Target, an RNA polymerase sigma-70 region 4 domain-containing protein from Chloroflexota: MSQREVLIMLAHAQWCAACRGRLVADPDAVFIGRALSAAEKEILTRLTEEDFTTPGTLARALEITVSEIQSYNEHPVARLRHF

Starting antibody Fv: VH: QVQLTESGPGLVAPSQSLSITCTVSGFSFDWYGSHWVRQPPGKGLEWLVVIYSSDSTYYNSALKSRLSISKDNSKSQVFLKMNSLQTDDTAMYYCARGQLIKYWGQGTTLTVSS VL: DIELTQSPATLSVTPGDSVSLSCRASQSIDDNLHWYQQKSHESPRLLIKYTTKSISGIPSRFSGSGSGTDFTLSINSVETEDFGMYFCQQDYDDVRTFGGGTKLEIK

The target site comprises helical residues Q3, V6, L7, L10, A39, E40, I43, R60, L62 and E68, and loop residues S2, E63, I64 and T65. Binder residues are marked VH or VL and numbered sequentially along each chain; unmarked residues are the target's. All structures and outcomes here are computed, and none is measured.

## Step 1

In CDR-H2, VH Y52 rests against T65 and E68, and VH S53 against Q3. Is the VH Y52L, VH S53D variant predicted to bind better?

Prediction: No, far worse. No reliable pose emerges. Losing the ring or adding charge near acidic E68 could be responsible. The start remains the working design.

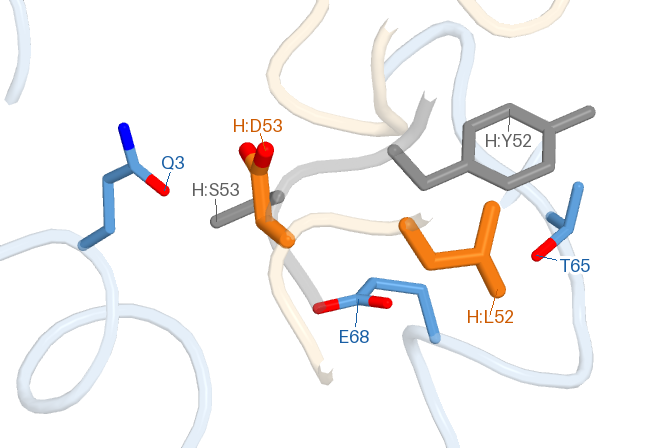
VH Y52L and VH S53D beside Q3, T65 and E68, with old side chains gray, new ones orange and target residues blue. Here and below, any dashes link polar atoms that lie close in one sampled model; a bond that most other predictions lack is treated as absent in the text.

## Step 2

VH L100 (CDR-H3) and VL D91 (CDR-L3) make no lasting target contact. Do VH L100T and VL D91N make the association less stable?

Prediction: No, it becomes more stable, and both edits are kept. VH T100 packs against E63 and hydrogen-bonds to it through backbone and side chain, while VH Q99 adds a backbone bond. VH Y52 lets go of E68, and VH S53 of Q3. A hydroxyl probably suits the E63 carboxylate better than leucine does, though VL D91N, still out of contact, may contribute.

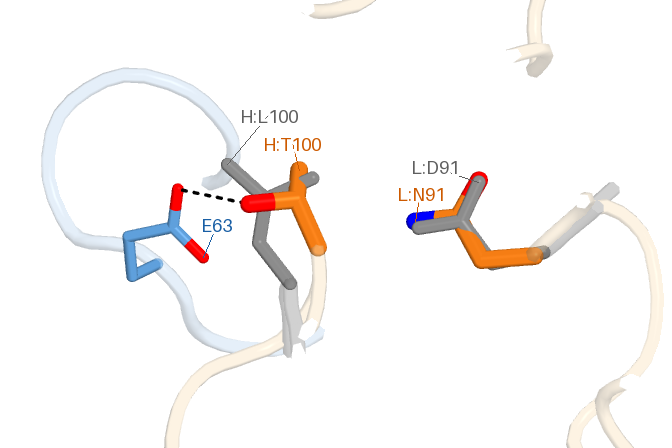
VH L100T and VL D91N, with E63.

## Step 3

VH W31 (CDR-H1) packs against Q3, V6, L7, I43, L62 and I64, and hydrogen-bonds to Q3 and the L62 backbone. VH G98 (CDR-H3) grazes E63. Might VH W31Y with VH G98R bind more poorly?

Prediction: Yes, much poorer binding is expected. The pose is uncertain. Tyrosine may fill the hydrophobic patch badly, or arginine may crowd the loop. Neither edit is kept.

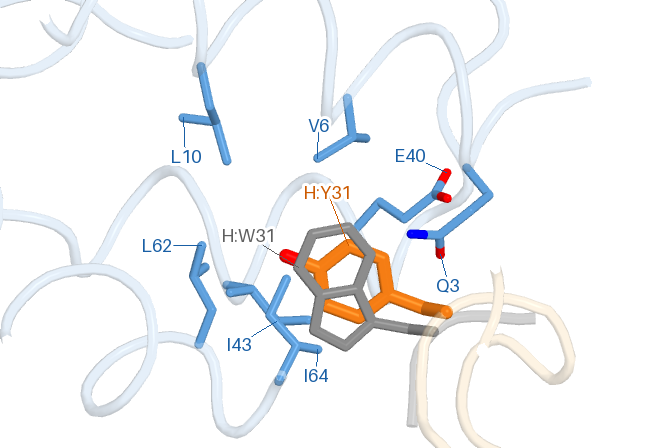
VH W31Y, with Q3, V6, L10, E40, I43, L62 and I64.

## Step 4

In CDR-L1, VL D31 forms a salt bridge with R60, which VL N32 only brushes. Do VL D31W and VL N32H weaken or strengthen the grip?

Prediction: They weaken it greatly and are dropped. The binder cannot be placed with confidence, plausibly because R60 loses its negative partner and faces bulky rings.

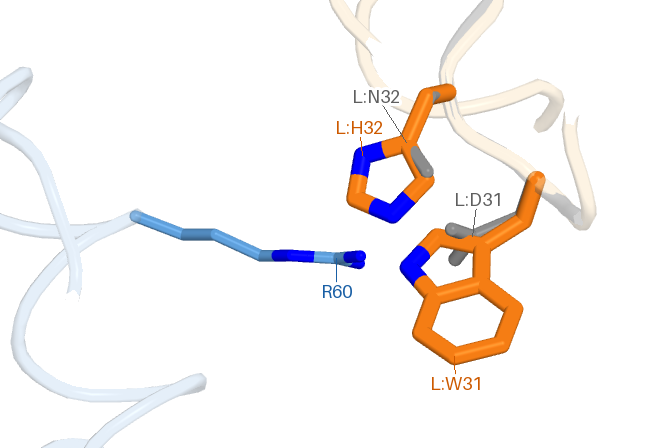
VL D31W and VL N32H near R60, overlaid on the earlier design's pose.

## Step 5

R60 lies against VL Y50 (CDR-L2) as well as pairing with VL D31. After VL D31N and VL Y50F, how well does the binder bind?

Prediction: Probably far less well, so the working design stands. There is no dependable pose. Shapes change little, which suggests that the lost charge, the lost hydroxyl or both matter.

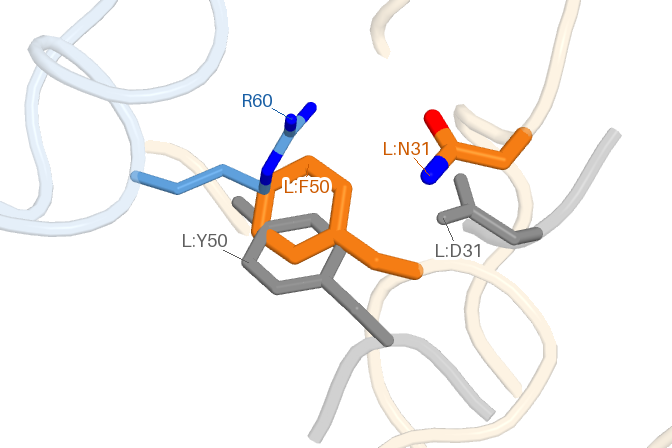
VL Y50F and VL D31N, with R60.

## Step 6

Neither VH S54 (CDR-H2) nor VL D93 (CDR-L3) steadily touches the target. Is the VH S54N, VL D93I variant predicted to be the better binder?

Prediction: Yes, better, and it becomes the working design. Both new residues stay out of contact, and VH F27 stops packing against A39. The contacts do not explain the gain.

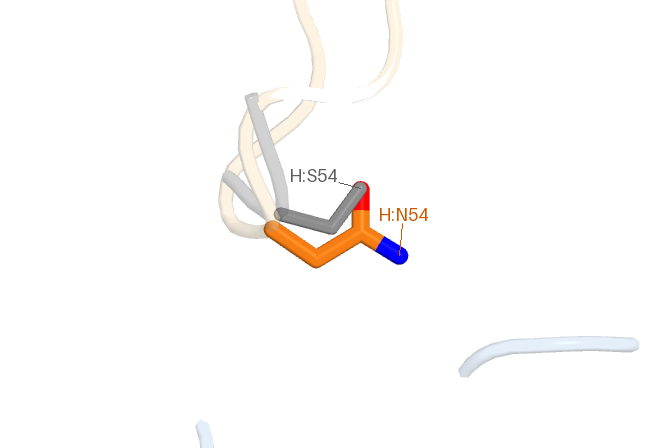
VH S54N, with no target residue near enough to draw.

## Step 7

VH Y52 now packs against T65, and VH S53 hydrogen-bonds to Q3. On this background, do VH Y52L and VH S53D destabilize the association?

Prediction: Yes, severely, and both are discarded. Leucine scarcely reaches T65, and aspartate touches Q3 without the hydrogen bond. These losses probably outweigh the return of VH F27 to A39.

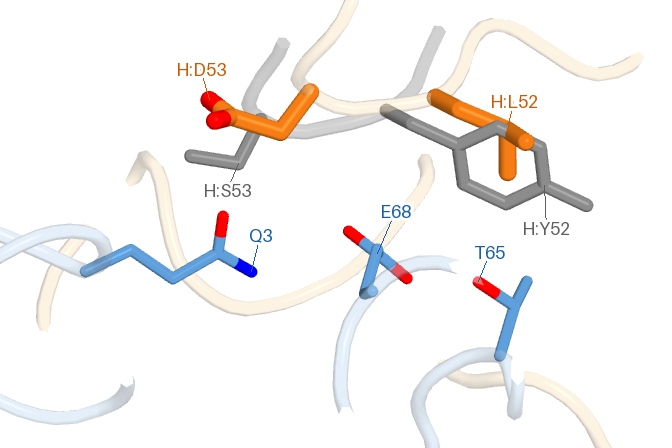
VH S53D and VH Y52L, with Q3, T65 and E68.

## Step 8

VH Y32 (CDR-H1) lies against I43 and E63, while VL D31 pairs with R60. Might VH Y32D with VL D31S bind more poorly?

Prediction: Yes, it should bind far more poorly, and it is set aside. No trustworthy pose results. Repulsion from E63 and loss of the R60 salt bridge are both plausible causes.

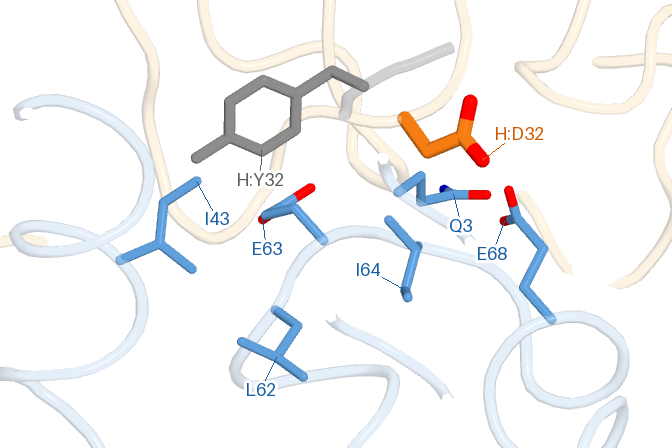
VH Y32D superposed on the earlier design's pose, with Q3, I43, L62, E63, I64 and E68.

## Step 9

VH G98 sits at the edge of E63, and VL Y50 packs against R60. Do VH G98H and VL Y50Q loosen or tighten the grip?

Prediction: They loosen it sharply and are not kept. Histidine hydrogen-bonds to E63 and glutamine still meets R60, but the backbones of VH Q99 and VH T100 lose their bonds to E63. A large side chain replacing glycine may displace the loop, although the missing tyrosine ring could also count.

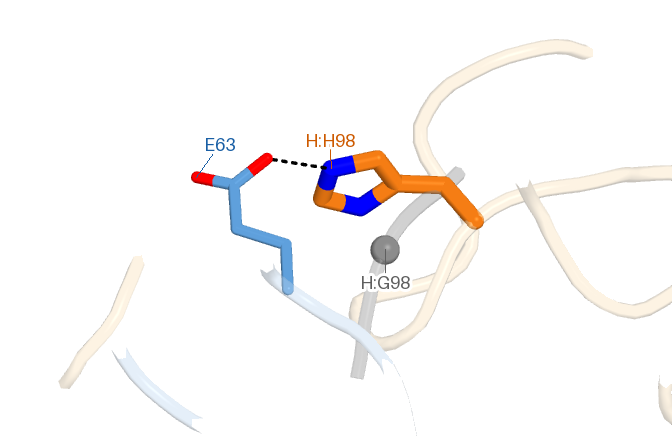
VH G98H, with E63.

## Step 10

VH F27 (CDR-H1) skims A39, and VH Y52 rests on T65. After VH F27Y and VH Y52E, how well does the binder bind?

Prediction: Probably less well, so neither edit stays. VH Y27 packs against A39 and VH S53 bonds to E68, but glutamate hardly touches T65 and VH D30 loses its bond to the Q3 backbone. The losses seem to dominate.

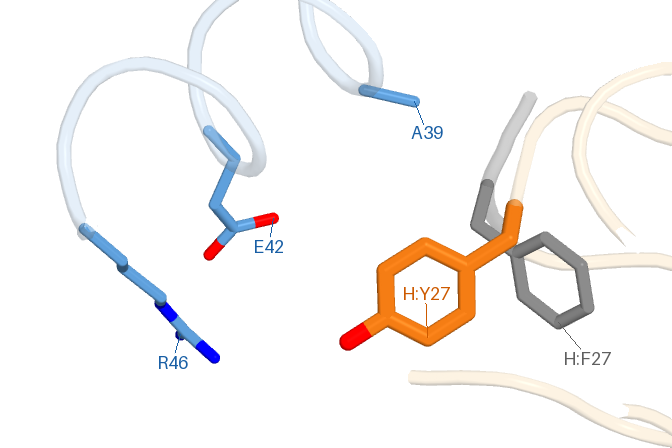
VH F27Y, with A39, E42 and R46.

## Step 11

VH Q99 and VH T100 both hydrogen-bond to E63 and pack against it, and VH Q99 also touches I64 and T65. Is the VH Q99E, VH T100S variant predicted to bind better?

Prediction: Yes, better, and both edits carry forward. The hydrogen bonds to E63 survive, though VH E99 leaves T65 and VH S100 no longer packs against E63. Framework residue VL K49 gains a bond to the R60 backbone. Glutamate may be tolerated because this position bonds through its backbone, and the smaller serine may let the light chain settle closer.

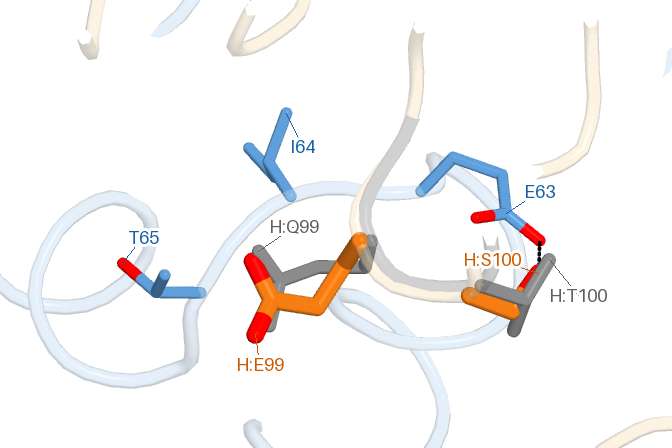
VH Q99E and VH T100S, with E63, I64 and T65.

## Step 12

VH Y52 packs against T65, while VL N32 is marginal to R60. Do VH Y52E and VL N32Y make the association less stable?

Prediction: Yes, less stable, and the working design is unchanged. Each new residue only brushes its partner. VH S53 gains a bond to E68 but stops packing against Q3. Weaker packing on T65 is a likely cost.

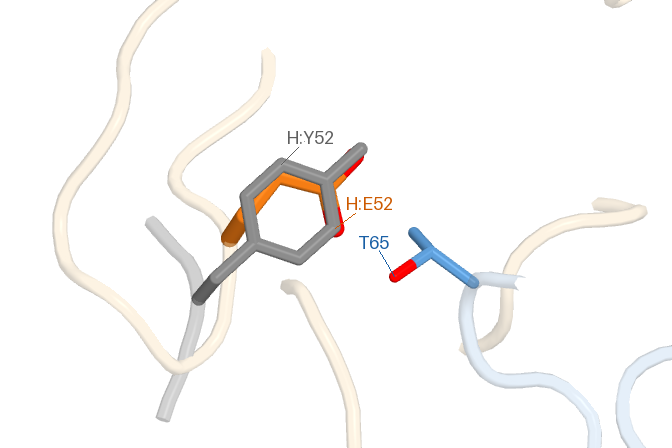
VH Y52E, with T65.

## Step 13

VH W31 covers the hydrophobic patch, and VH Y52 covers T65. Might VH W31F with VH Y52E bind more poorly?

Prediction: Yes, poorer binding is expected, and both are dropped. Phenylalanine touches only Q3, V6 and I64, without hydrogen bonds, while glutamate just grazes T65. VH D30 also loses its bond to Q3. Both replacements may be too small to cover these surfaces.

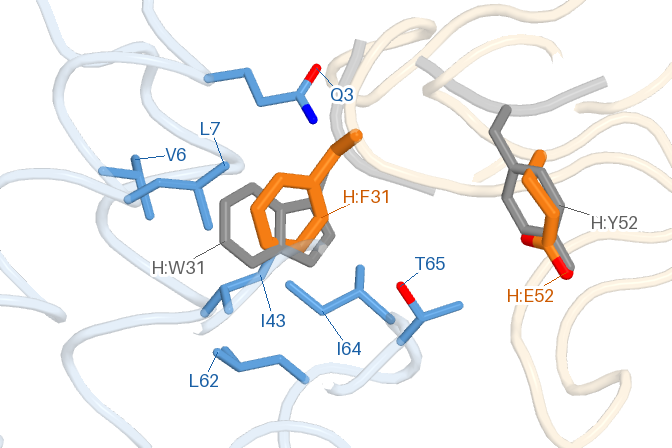
VH W31F and VH Y52E, with Q3, V6, L7, I43, L62, I64 and T65.

## Step 14

VH D30 hydrogen-bonds to the Q3 backbone, next to VH W31 in its patch. Do VH D30S and VH W31F weaken or strengthen the grip?

Prediction: They weaken it greatly and are discarded. Serine scarcely contacts Q3. Phenylalanine keeps most of the packing but loses V6 and the bond to L62. Losing neighbouring hydrogen bonds together may unseat CDR-H1.

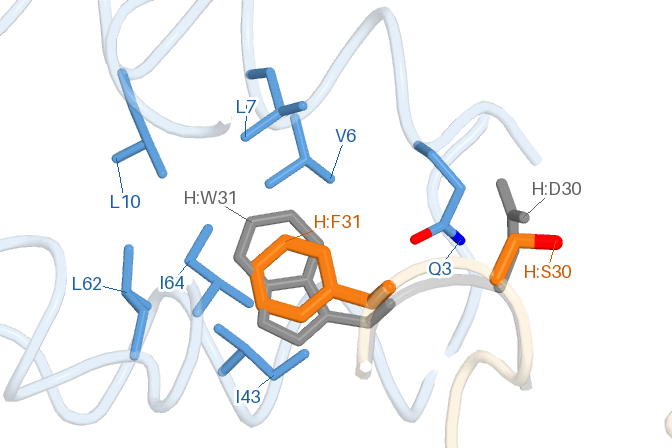
VH W31F and VH D30S, with Q3, V6, L7, L10, I43, L62 and I64.

## Step 15

VH W31 bonds to Q3 and L62, and VL N32 lightly touches R60. After VH W31F and VL N32Y, how well does the binder bind?

Prediction: Probably less well, so neither is kept. Phenylalanine loses L7, I43 and its hydrogen bonds, and tyrosine gets no closer hold on R60. The smaller ring in the patch is the likelier cause.

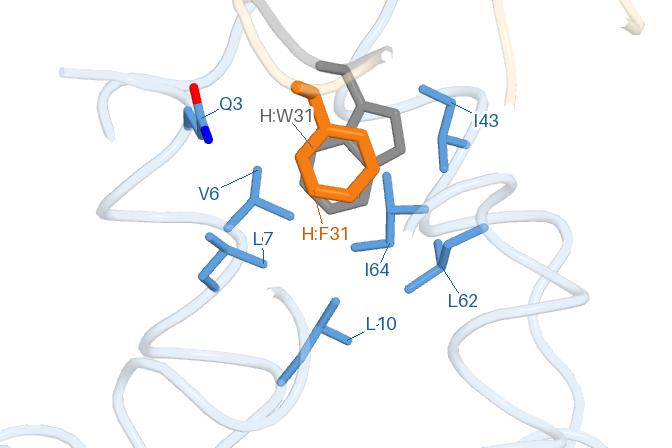
VH W31F, with Q3, V6, L7, L10, I43, L62 and I64.

## Step 16

VL K53 (CDR-L2) has no steady target contact, whereas VH W31 spans the patch. Is the VH W31F, VL K53T variant predicted to be the better binder?

Prediction: No, worse, and the working design stands. Threonine stays out of contact. Phenylalanine retains all its packing partners and the backbone bond to Q3, but not the bond to L62. This points to tryptophan's ring NH, though an indirect effect of VL K53T remains possible.

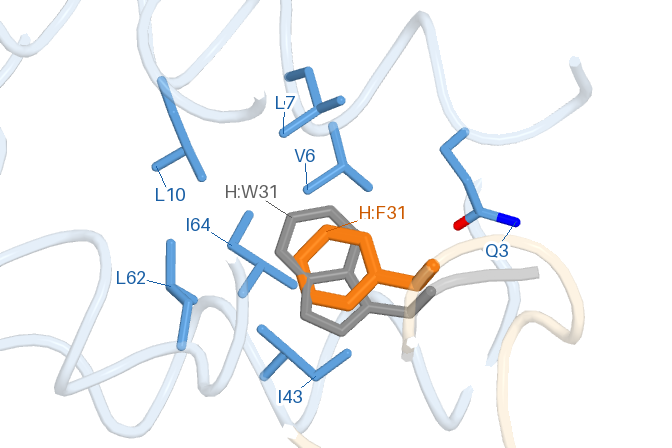
VH W31F among Q3, V6, L7, L10, I43, L62 and I64.

## Step 17

VH D30 bonds to the Q3 backbone, and VH Y52 lies on T65. Do VH D30S and VH Y52E destabilize the association?

Prediction: Yes, it becomes less stable, and both are dropped. Serine bonds to Q3 through its own backbone, but VH W31 loses its bond there and glutamate leaves T65. New bonds from VH S53 to E68 and VL N32 to R60 apparently do not compensate.

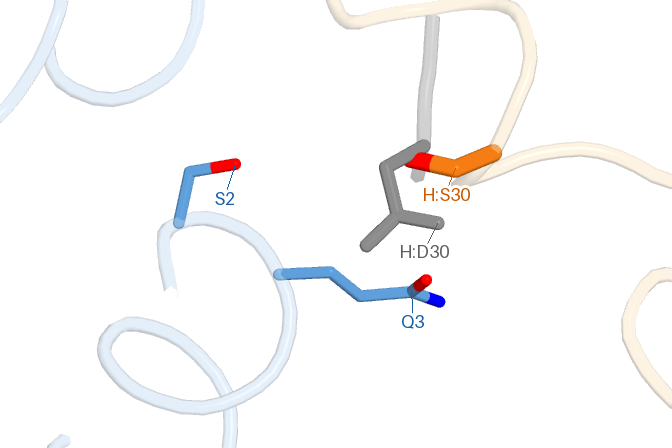
VH D30S, with S2 and Q3.

## What the target wants

The best design comes from step 11 and is predicted to bind far better than the start, with a confidently modelled interface. It carries VH S54N, VH Q99E, VH L100S, VL D91N and VL D93I.

Final design: VH: QVQLTESGPGLVAPSQSLSITCTVSGFSFDWYGSHWVRQPPGKGLEWLVVIYSNDSTYYNSALKSRLSISKDNSKSQVFLKMNSLQTDDTAMYYCARGESIKYWGQGTTLTVSS VL: DIELTQSPATLSVTPGDSVSLSCRASQSIDDNLHWYQQKSHESPRLLIKYTTKSISGIPSRFSGSGSGTDFTLSINSVETEDFGMYFCQQNYIDVRTFGGGTKLEIK

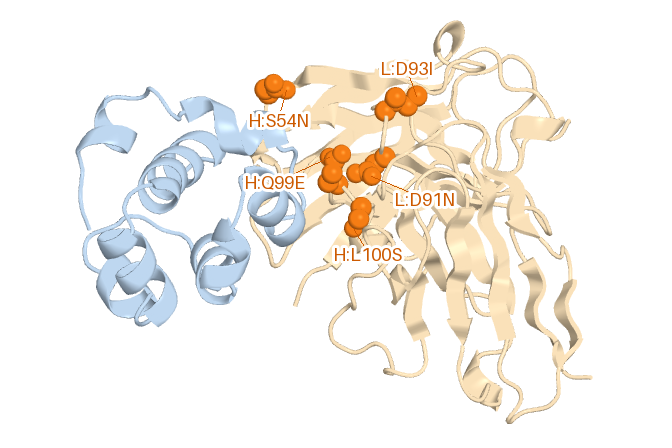
The final complex, with the target pale blue, the binder pale orange and side chains that differ from the start as orange spheres.

Every step pairs two edits, so individual roles are inferred. The predictions favor tryptophan at VH 31, where it covers V6, L7, I43, L62 and I64 and bonds to the L62 backbone. Q3 is best served by VH D30 and VH S53, and T65 by tyrosine at VH 52.

At E63, they favor backbone hydrogen bonds from CDR-H3, with glycine at VH 98 and a small hydroxyl side chain at VH 100. VH Y32 and VH K102 pack alongside, and VL K49 supplies a salt bridge. At R60, they favor the negative charge of VL D31 and the tyrosine at VL 50.

The predictions argue against smaller rings at VH 31, leucine or glutamate at VH 52, bulk at VH 98, aspartate at VH 32 or VH 53, and removing the charge at VH 30 or VL 31.